# Reading an antibody's interface with a PIN family toxin

The binder in this tutorial, an antibody Fv, covers a surface made of helices and neighbouring loops on a putative toxin-antitoxin system toxin component of the PIN family. That surface mixes lysines and acidic residues with aliphatic and aromatic side chains. All structures and binding effects described here are computed, and none comes from a measurement.

Target sequence: MKVTVDTNFLISATQWDYSVAHKLLKKFILSDAKIFITQDILDETAEVLERDFEYSKNEAKNIIEKILLFAKLIEPKQKVEIIKDDPDDNKVIECAIEPSSHYIVTYDGHLLKLKEYKGIKIMKPEGILRSFSH

Starting binder: VH: QVQLQETGGGLVQPGGSMKISCVTSGFTFSIYYMSWVRQSPGKGLEWVAEIRNRAYGYTTYYAPSVKGRFTVSRDDSQNMVYLQMNNLRAEDTGIYYCAQLEPLLRYFEYWGQGTTVTVSS VL: DIVLTQTPLTLPVSPGQRATISCRASQSLLDFGVNELNWYQQKPGQPPKLLVHAASKLASGVPARFSGSGSGTDFTLTIHPVEPEDFATYYCQQSYDETRTFGGGTKLEIK

A model of the two together, with the target as the first chain:
Amino acid sequence: MKVTVDTNFLISATQWDYSVAHKLLKKFILSDAKIFITQDILDETAEVLERDFEYSKNEAKNIIEKILLFAKLIEPKQKVEIIKDDPDDNKVIECAIEPSSHYIVTYDGHLLKLKEYKGIKIMKPEGILRSFSH
Amino acid sequence: QVQLQETGGGLVQPGGSMKISCVTSGFTFSIYYMSWVRQSPGKGLEWVAEIRNRAYGYTTYYAPSVKGRFTVSRDDSQNMVYLQMNNLRAEDTGIYYCAQLEPLLRYFEYWGQGTTVTVSS
Amino acid sequence: DIVLTQTPLTLPVSPGQRATISCRASQSLLDFGVNELNWYQQKPGQPPKLLVHAASKLASGVPARFSGSGSGTDFTLTIHPVEPEDFATYYCQQSYDETRTFGGGTKLEIK
């Protein structure tokens, strides 16, 4: 299974072990799912860790290094302009197209409104977990 | 190179108090959860206490056998974990390990060599 | 609290044979499709070393002769073939809740 994740998923999954994102990330890792991210997503994650969690640069760097143990860094080749309300959300779609991800896992409302793009399903972590419970 | 070193063990009378420490190096201590696990010759391994990281508000958890008597704490600036043990009993005798809990997969990845606590009259 | 019961307490085997160690939990350790049970090896005078996590996932550097299996309440560690360096004490440990309970241990001894 191939999944693309965004910054808010990574923050929720790595910082709060009670979160649905955390439980889903653990399930992805233990099932050998392919998790895809971009450098832009990693850079944003580090910025949020420093700004909102008051981690030092070294602490944030270590968290990013741990993310890279389970996530594959890719460089998308194709640009998309599907989301006009928040053009930065198109970078998540670009990340998913490159490896042909089965899912985009996100809390972002603009992405979720699409529901699907080019066979790639866009779901909240909760939606994906319910899918695997059956 | 990850290293954990416990210190402060020794002999103490029943009802007494003792504080043991664990100094850590070779990893970014402040992002990890830390536990104390003890071992006695007849009982094997027994989890004692855990302290989570700053993002979790340093939340603590205790085994029922020590709750109300033991307090786990940490100092992220010094890479230290502490266990304050009060009202000690003979059954608290053992080797006390500090251990790093991997926060995602929830296993004890790195352990110290332990410090011995002996509660005896 | 979650109780882990290991059997047998002592397991005599000869090198080259199969060793099977059981761990039974007082409740299911299945949390959103993940079995929160780990196995550790401890040799005299040393701290424990992780062998298996999530019931069946080998830790890095652990030989393939070790395997974990089971789900819910019943778990097994299997060593086949047993090598001379495998004579040690083995512990199961749960991470389902905030307590990290250990089993009582199984001592693997040379027959």
């Amino acid at each position: 299974m191939k999944v693309t994740v965004d910054t808010n998923f990574l923050i929720s999954a790595t910082q709060w072990d009670y979160s649905v994102a955390h439980k889903l990330l653990k399930k992805f890792i233990l099932s050998d799912a392919k998790i895809f991210i971009t450098q832009d997503i990693l850079d944003e994650t580090a910025e949020v860790l420093e700004r909102d969690f008051e981690y030092s640069k070294n602490e944030a760097k270590n968290i990013i290094e741990k993310i890279l143990l389970f996530a594959k860094l890719i460089e998308p080749k194709q640009k998309v302009e599907i989301i006009k309300d928040d053009p930065d959300d198109n970078k998540v779609i670009e990340c998913a197209i490159e490896p042909s991800s089965h899912y985009i896992v996100t809390y972002d409302g603009h992405l979720l409104k699409l529901k699907e793009y080019k066979g790639i399903k866009i779901m909240k972590p909760e939606g994906i977990l319910r899918s695997f419970s059956h | 190179q990850v290293q954990l070193q416990e210190t402060g063990g020794g002999l103490v009378q029943p009802g007494g108090s003792m504080k043991i420490s664990c100094v850590t190096s070779g990893f970014t201590f402040s992002i990890y959860y830390m536990s104390w696990v003890r071992q006695s010759p007849g009982k094997g391994l027994e989890w004692v206490a855990e302290i989570r990281n700053r993002a979790y508000g340093y939340t603590t958890y205790y085994a029922p056998s020590v709750k109300g008597r033991f307090t786990v704490s940490r100092d992220d600036s010094q890479n230290m974990v502490y266990l304050q043990m009060n009202n000690l009993r003979a059954e608290d005798t053992g080797i006390y390990y500090c251990a790093q809990l991997e926060p995602l997969l929830r296993y004890f990845e790195y352990w110290g060599q332990g410090t011995t606590v002996t509660v005896s009259s | 609290d979650i109780v882990l019961t290991q059997t047998p307490l002592t397991l005599p085997v000869s090198p080259g044979q199969r060793a099977t160690i059981s761990c039974r939990a007082s409740q299911s350790l299945l949390d959103f499709g993940v079995n929160e049970l780990n196995w550790y090896q401890q040799k005299p005078g040393q701290p424990p070393k992780l062998l298996v996590h999530a019931a069946s996932k080998l830790a890095s550097g652990v030989p393939a002769r070790f395997s974990g299996s089971g789900s819910g309440t019943d778990f097994t560690l299997t060593i086949h073939p047993v090598e001379p360096e495998d004579f040690a004490t083995y512990y199961c440990q749960q991470s389902y809740d905030e307590t990290r309970t250990f089993g009582g241990g199984t001592k693997l001894e040379i027959k």

Residues are numbered sequentially along each chain, without an antibody numbering scheme. Each candidate is built from and compared with the parent sequence, meaning the best design so far.

## Heavy-chain L104I+R106L

Problem: What does L104I+R106L, in CDR-H3, do to the predicted strength of the complex?

Solution: It strengthens it, and both changes enter the parent sequence. Heavy-chain Ile104 keeps leucine's packing on target Leu25 and Ile29, trades packing on His22 for Thr14, and moves its backbone hydrogen bond from Lys26 to His22. Heavy-chain Arg106 bonded to the target's Asp17 backbone but lay near the like charge of Lys26; Leu106 simply packs on Asp17.

Relieving that repulsion may outweigh losses elsewhere, including the salt bridge from heavy-chain Glu102 to target Lys66, but neither change can be credited alone.

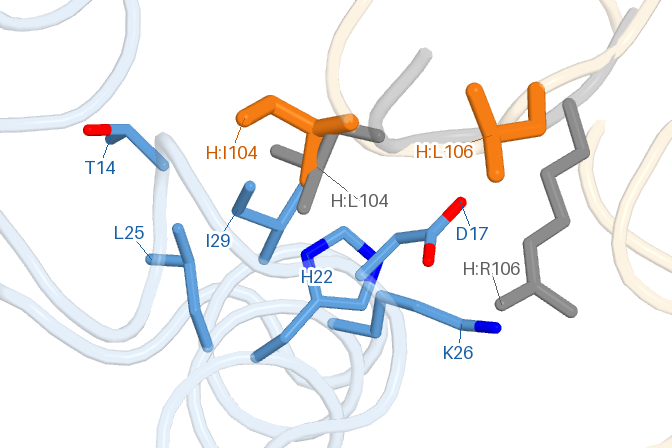
Heavy-chain L104I+R106L near target Thr14, Asp17, His22, Leu25, Lys26 and Ile29, with old side chains gray, new ones orange and target residues blue. Only one of the repeated predictions is pictured each time, with dashes for its possible hydrogen bonds; the text goes by what most predictions agree on, which may be fewer bonds.

## Heavy-chain L105I

Problem: Is predicted binding better after L105I in CDR-H3, or not?

Solution: It is worse, so leucine stays. Heavy-chain Leu105 packs on target Lys26 and Leu30, whereas isoleucine reaches only Lys26. Branching closer to the backbone probably makes it a poorer fit for this nonpolar patch.

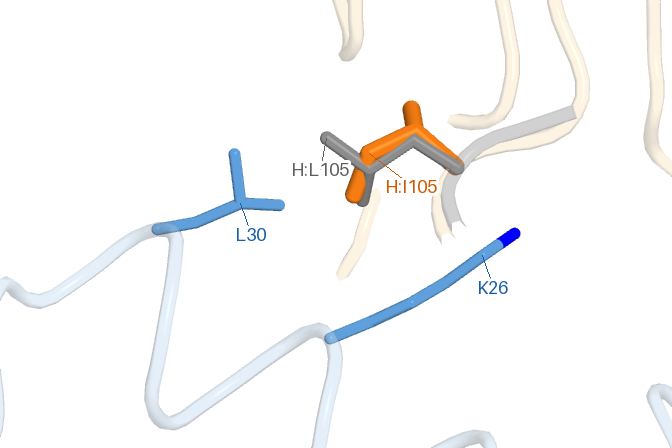
Heavy-chain L105I beside target Lys26 and Leu30.

## Light-chain G33D

Problem: Say we engineer G33D into CDR-L1. Does the model give a gain, a loss or no real change in binding?

Solution: No real change, and glycine remains. Its backbone hydrogen bond to target Lys27 gives way to a salt bridge with that lysine and a hydrogen bond to Ser133. The cost of stripping water from these polar groups may cancel the benefit.

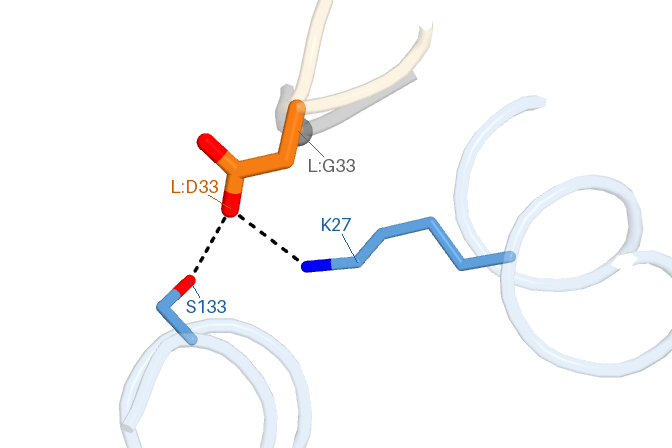
Light-chain G33D with target Lys27 and Ser133.

## Light-chain F32Y

Problem: Should the F32Y candidate, altered in CDR-L1, be expected to bind worse than the parent sequence?

Solution: No, about the same, and the change is not kept. Both rings rest on target Lys23 and Leu129, and tyrosine's hydroxyl finds no partner on the target.

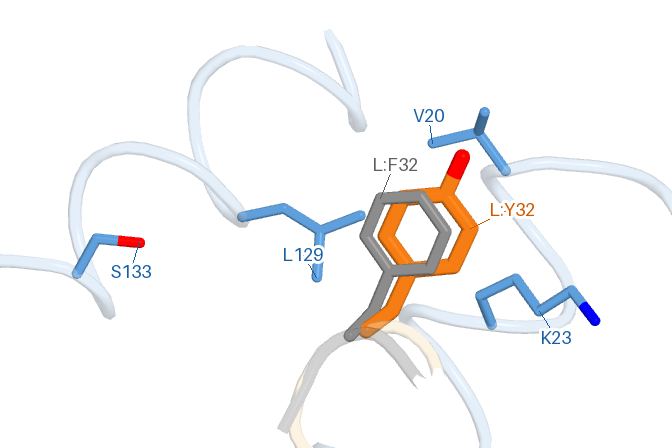
Light-chain F32Y among target Val20, Lys23, Leu129 and Ser133.

## Heavy-chain A55P

Problem: What does A55P in CDR-H2 do to the modelled strength of the complex?

Solution: It strengthens it, so proline joins the parent sequence. Alanine only grazes target Gln15, Phe53 and Tyr55, while proline packs against Trp16, Phe53 and Tyr55. Its nonpolar ring plausibly suits this aromatic cluster and may also steady the loop. Nearby, heavy-chain Arg54 regains a hydrogen bond to the target's Phe53 backbone.

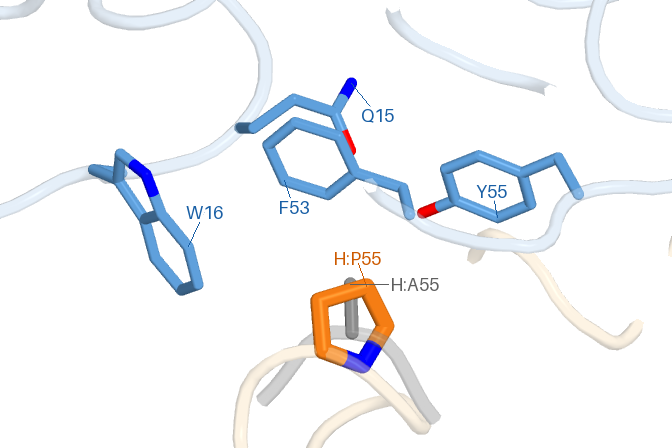
Heavy-chain A55P facing target Gln15, Trp16, Phe53 and Tyr55.

## Heavy-chain P103V

Problem: Is computed binding better after P103V in CDR-H3, or not?

Solution: It is essentially unchanged, and proline stays. Proline brushes target His22 and Lys66, and valine brushes Thr14 and His22. With so little contact either way, the position seems to contribute little directly.

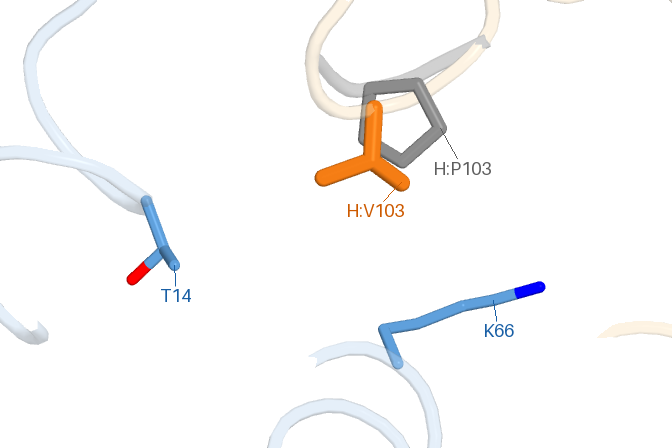
Heavy-chain P103V near target Thr14 and Lys66.

## Heavy-chain Y33R + light-chain G33S

Problem: Suppose we put Y33R into CDR-H1 and G33S into CDR-L1. Is the prediction a gain, a loss or no real change?

Solution: No real change, so neither is carried forward. Heavy-chain Tyr33 packs on and hydrogen-bonds to target Asp17. Arginine forms a salt bridge there instead, but heavy-chain Arg52 loses its own, which suggests one bridge merely replaces another. Light-chain Ser33 hydrogen-bonds to target Lys27 and Ser133, where glycine made only glancing contact with Lys27. The separate effects of the two changes are unknown.

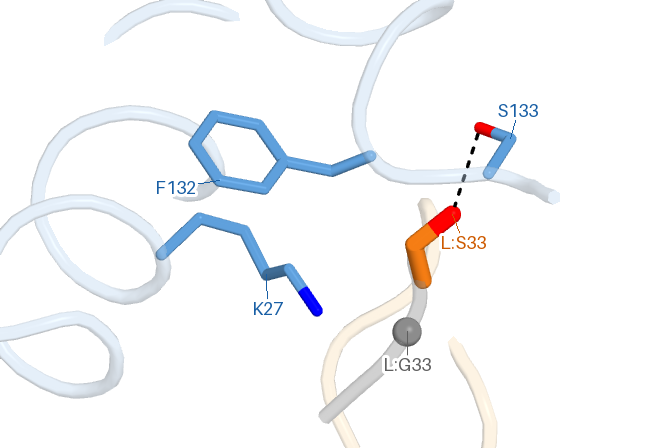
Light-chain G33S with target Lys27, Phe132 and Ser133.

## Heavy-chain N53S

Problem: Should we expect N53S, in CDR-H2, to bind worse than the parent sequence?

Solution: Yes, worse, and asparagine is retained. It hardly meets target Tyr55, and serine has no lasting contact, so direct interactions explain little. Heavy-chain Pro55 also loses target Trp16, and heavy-chain Ile31 loses target Asn62, hinting that asparagine helps position the loops.

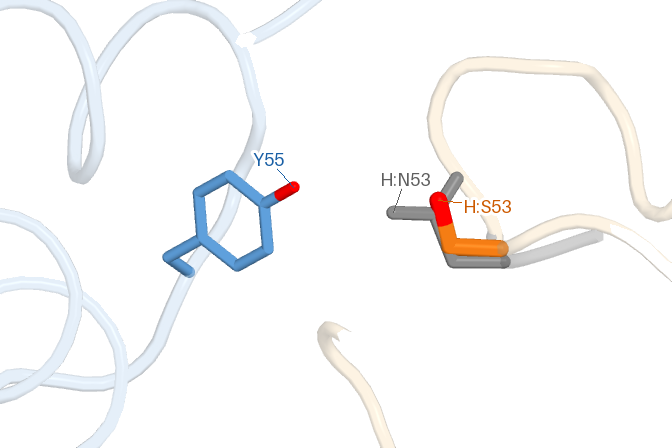
Heavy-chain N53S beside target Tyr55.

## Light-chain F32Y with heavy-chain Pro55 present

Problem: What does F32Y do to the predicted strength of the complex in the current parent sequence?

Solution: Nothing notable, and phenylalanine stays. Packing on target Lys23 and Leu129 persists, although a backbone hydrogen bond to Lys27 disappears. Either ring appears to serve.

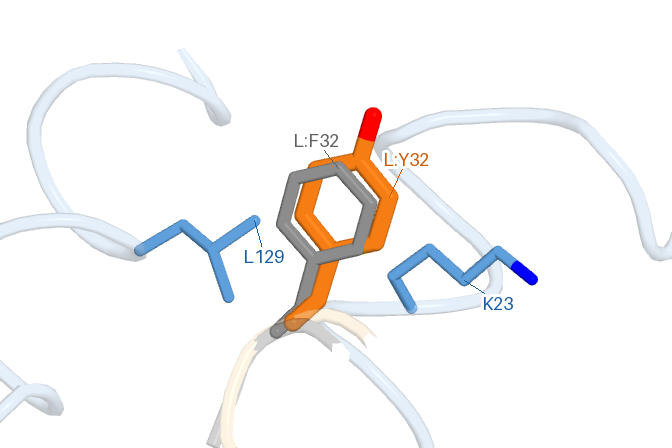
Light-chain F32Y against target Lys23 and Leu129.

## Heavy-chain Y56Q

Problem: Is modelled binding better after Y56Q in CDR-H2, or not?

Solution: It is worse, so tyrosine remains. Heavy-chain Tyr56 packs on target Trp16 and Tyr18 and hydrogen-bonds to both the backbone and side chain of Asp17. Glutamine offers only a bond to the target's Gln15 backbone. This loop seems to favor an aromatic surface combined with a polar tip.

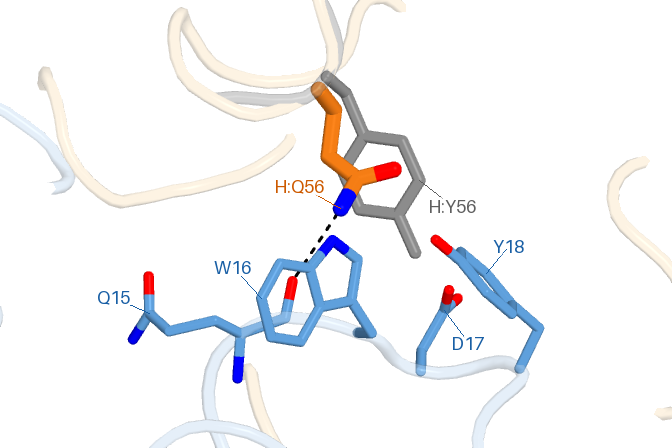
Heavy-chain Y56Q at target Gln15, Trp16, Asp17 and Tyr18.

## Heavy-chain L105F

Problem: Say we introduce L105F into CDR-H3. Do we expect a gain, a loss or no real change in binding?

Solution: A gain is predicted, and phenylalanine enters the parent sequence. It keeps leucine's contacts with target Lys26 and Leu30 and adds Ile29. Neighbouring heavy-chain Ile104 shifts from target Thr14 and Leu25 to Ile29 and Phe70. The larger ring probably covers this hydrophobic helix face more fully.

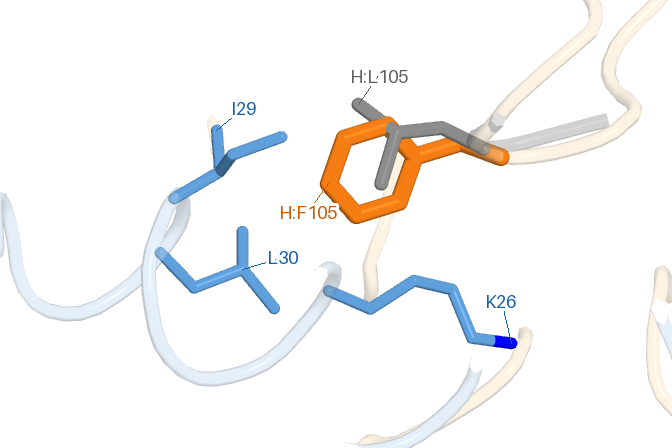
Heavy-chain L105F against target Lys26, Ile29 and Leu30.

## Heavy-chain F105Y

Problem: Should the F105Y candidate be expected to bind worse than the parent sequence?

Solution: Yes, worse, so phenylalanine stays. Tyrosine still packs on target Lys26 and Leu30 and adds a hydrogen bond to the Lys26 backbone, but it loses Ile29. As with isoleucine and leucine, incomplete coverage of the patch may be the limitation, and the new bond does not appear to compensate.

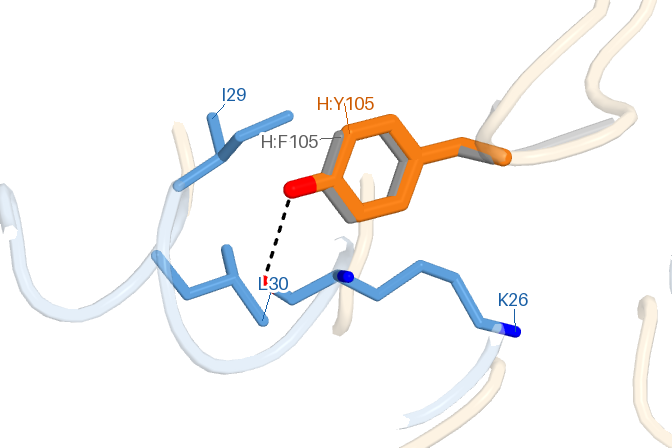
Heavy-chain F105Y with target Lys26, Ile29 and Leu30.

## Heavy-chain P55E + light-chain F32I

Problem: What do P55E in CDR-H2 and F32I in CDR-L1 together do to the computed strength of the complex?

Solution: They weaken it, and both are dropped. Heavy-chain Glu55 keeps proline's contact with target Phe53 but loses Tyr55, and heavy-chain Tyr56 loses its bond to the target's Asp17 backbone. Light-chain Ile32 still packs on target Lys23 and Leu129, without the backbone bond to Lys27. A charge among aromatic rings is a plausible cause, but the pairing leaves this unresolved.

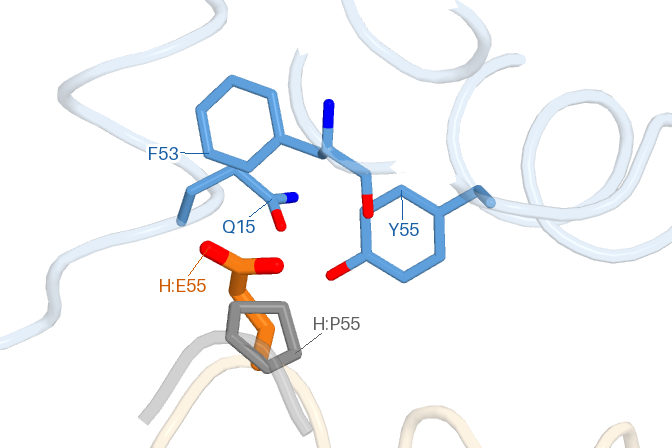
Heavy-chain P55E near target Gln15, Phe53 and Tyr55.

## Heavy-chain S30R+Y56T

Problem: Is predicted binding better after S30R+Y56T, in CDR-H1 and CDR-H2, or not?

Solution: It is far worse, and the parent sequence stands. Heavy-chain Arg30 replaces serine's hydrogen bond to target Glu59 with a salt bridge, packs on Tyr55 and Glu59, and bonds to the Glu54 backbone. Heavy-chain Thr56 gives up all of tyrosine's contacts with target Trp16, Asp17 and Tyr18, merely skimming Gln15.

Given Y56Q, losing the ring probably matters. Arginine may hurt too, since heavy-chain Ile31 loses its packing on target Glu59 and Asn62.

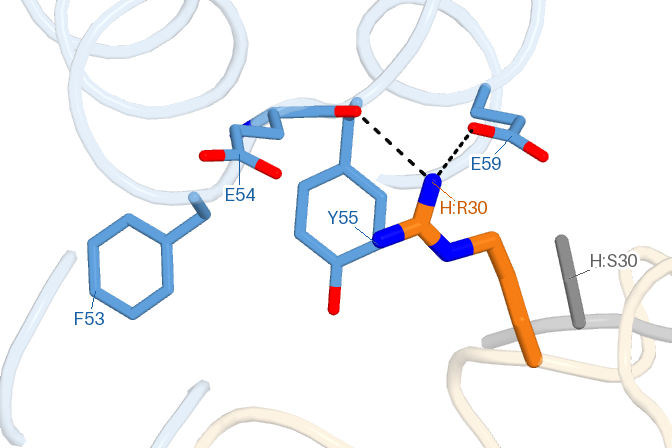
Heavy-chain S30R with target Phe53, Glu54, Tyr55 and Glu59.

## The resulting design

The best design carries heavy-chain A55P+L104I+L105F+R106L and the original light chain. It is predicted to bind far better than the starting binder, and its interface is modelled with confidence.

Final binder: VH: QVQLQETGGGLVQPGGSMKISCVTSGFTFSIYYMSWVRQSPGKGLEWVAEIRNRPYGYTTYYAPSVKGRFTVSRDDSQNMVYLQMNNLRAEDTGIYYCAQLEPIFLYFEYWGQGTTVTVSS VL: DIVLTQTPLTLPVSPGQRATISCRASQSLLDFGVNELNWYQQKPGQPPKLLVHAASKLASGVPARFSGSGSGTDFTLTIHPVEPEDFATYYCQQSYDETRTFGGGTKLEIK

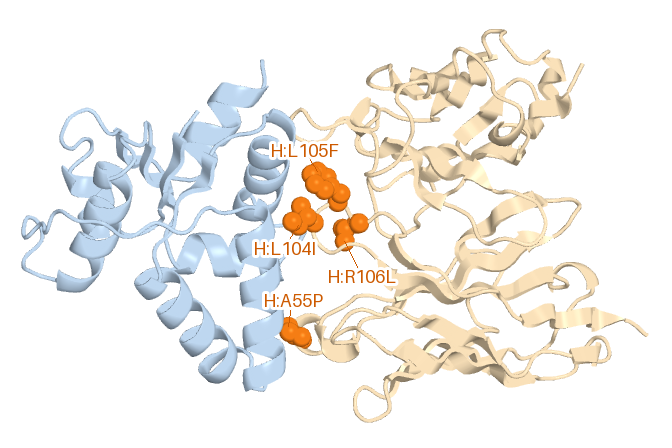
The whole final complex, with the target pale blue, the binder pale orange and side chains that differ from the start as orange spheres.

## What this target wants from a binder

The predictions favor nonpolar CDR-H3 side chains against the target helix bearing Lys26, Ile29 and Leu30. Phenylalanine is the best residue tried at heavy-chain position 105. It is flanked by Ile104 and Leu106, which are supported only as a pair.

In CDR-H2, they favor heavy-chain Pro55 against target Phe53 and Tyr55, heavy-chain Tyr56 across target Trp16, Asp17 and Tyr18, and heavy-chain Asn53 as likely loop support. Light-chain position 32 accepts phenylalanine or tyrosine.

Salt bridges persist from heavy-chain Arg52 to target Asp17 and from light-chain Asp31 and Glu36 to target Lys23 and Lys26, though none is tested directly. Extra polar contacts at light-chain position 33 bring no evident predicted gain.

In the heavy chain, the predictions argue against isoleucine or tyrosine at 105, serine at 53 and losing the ring at 56. Less certainly, they discourage a negative charge at 55.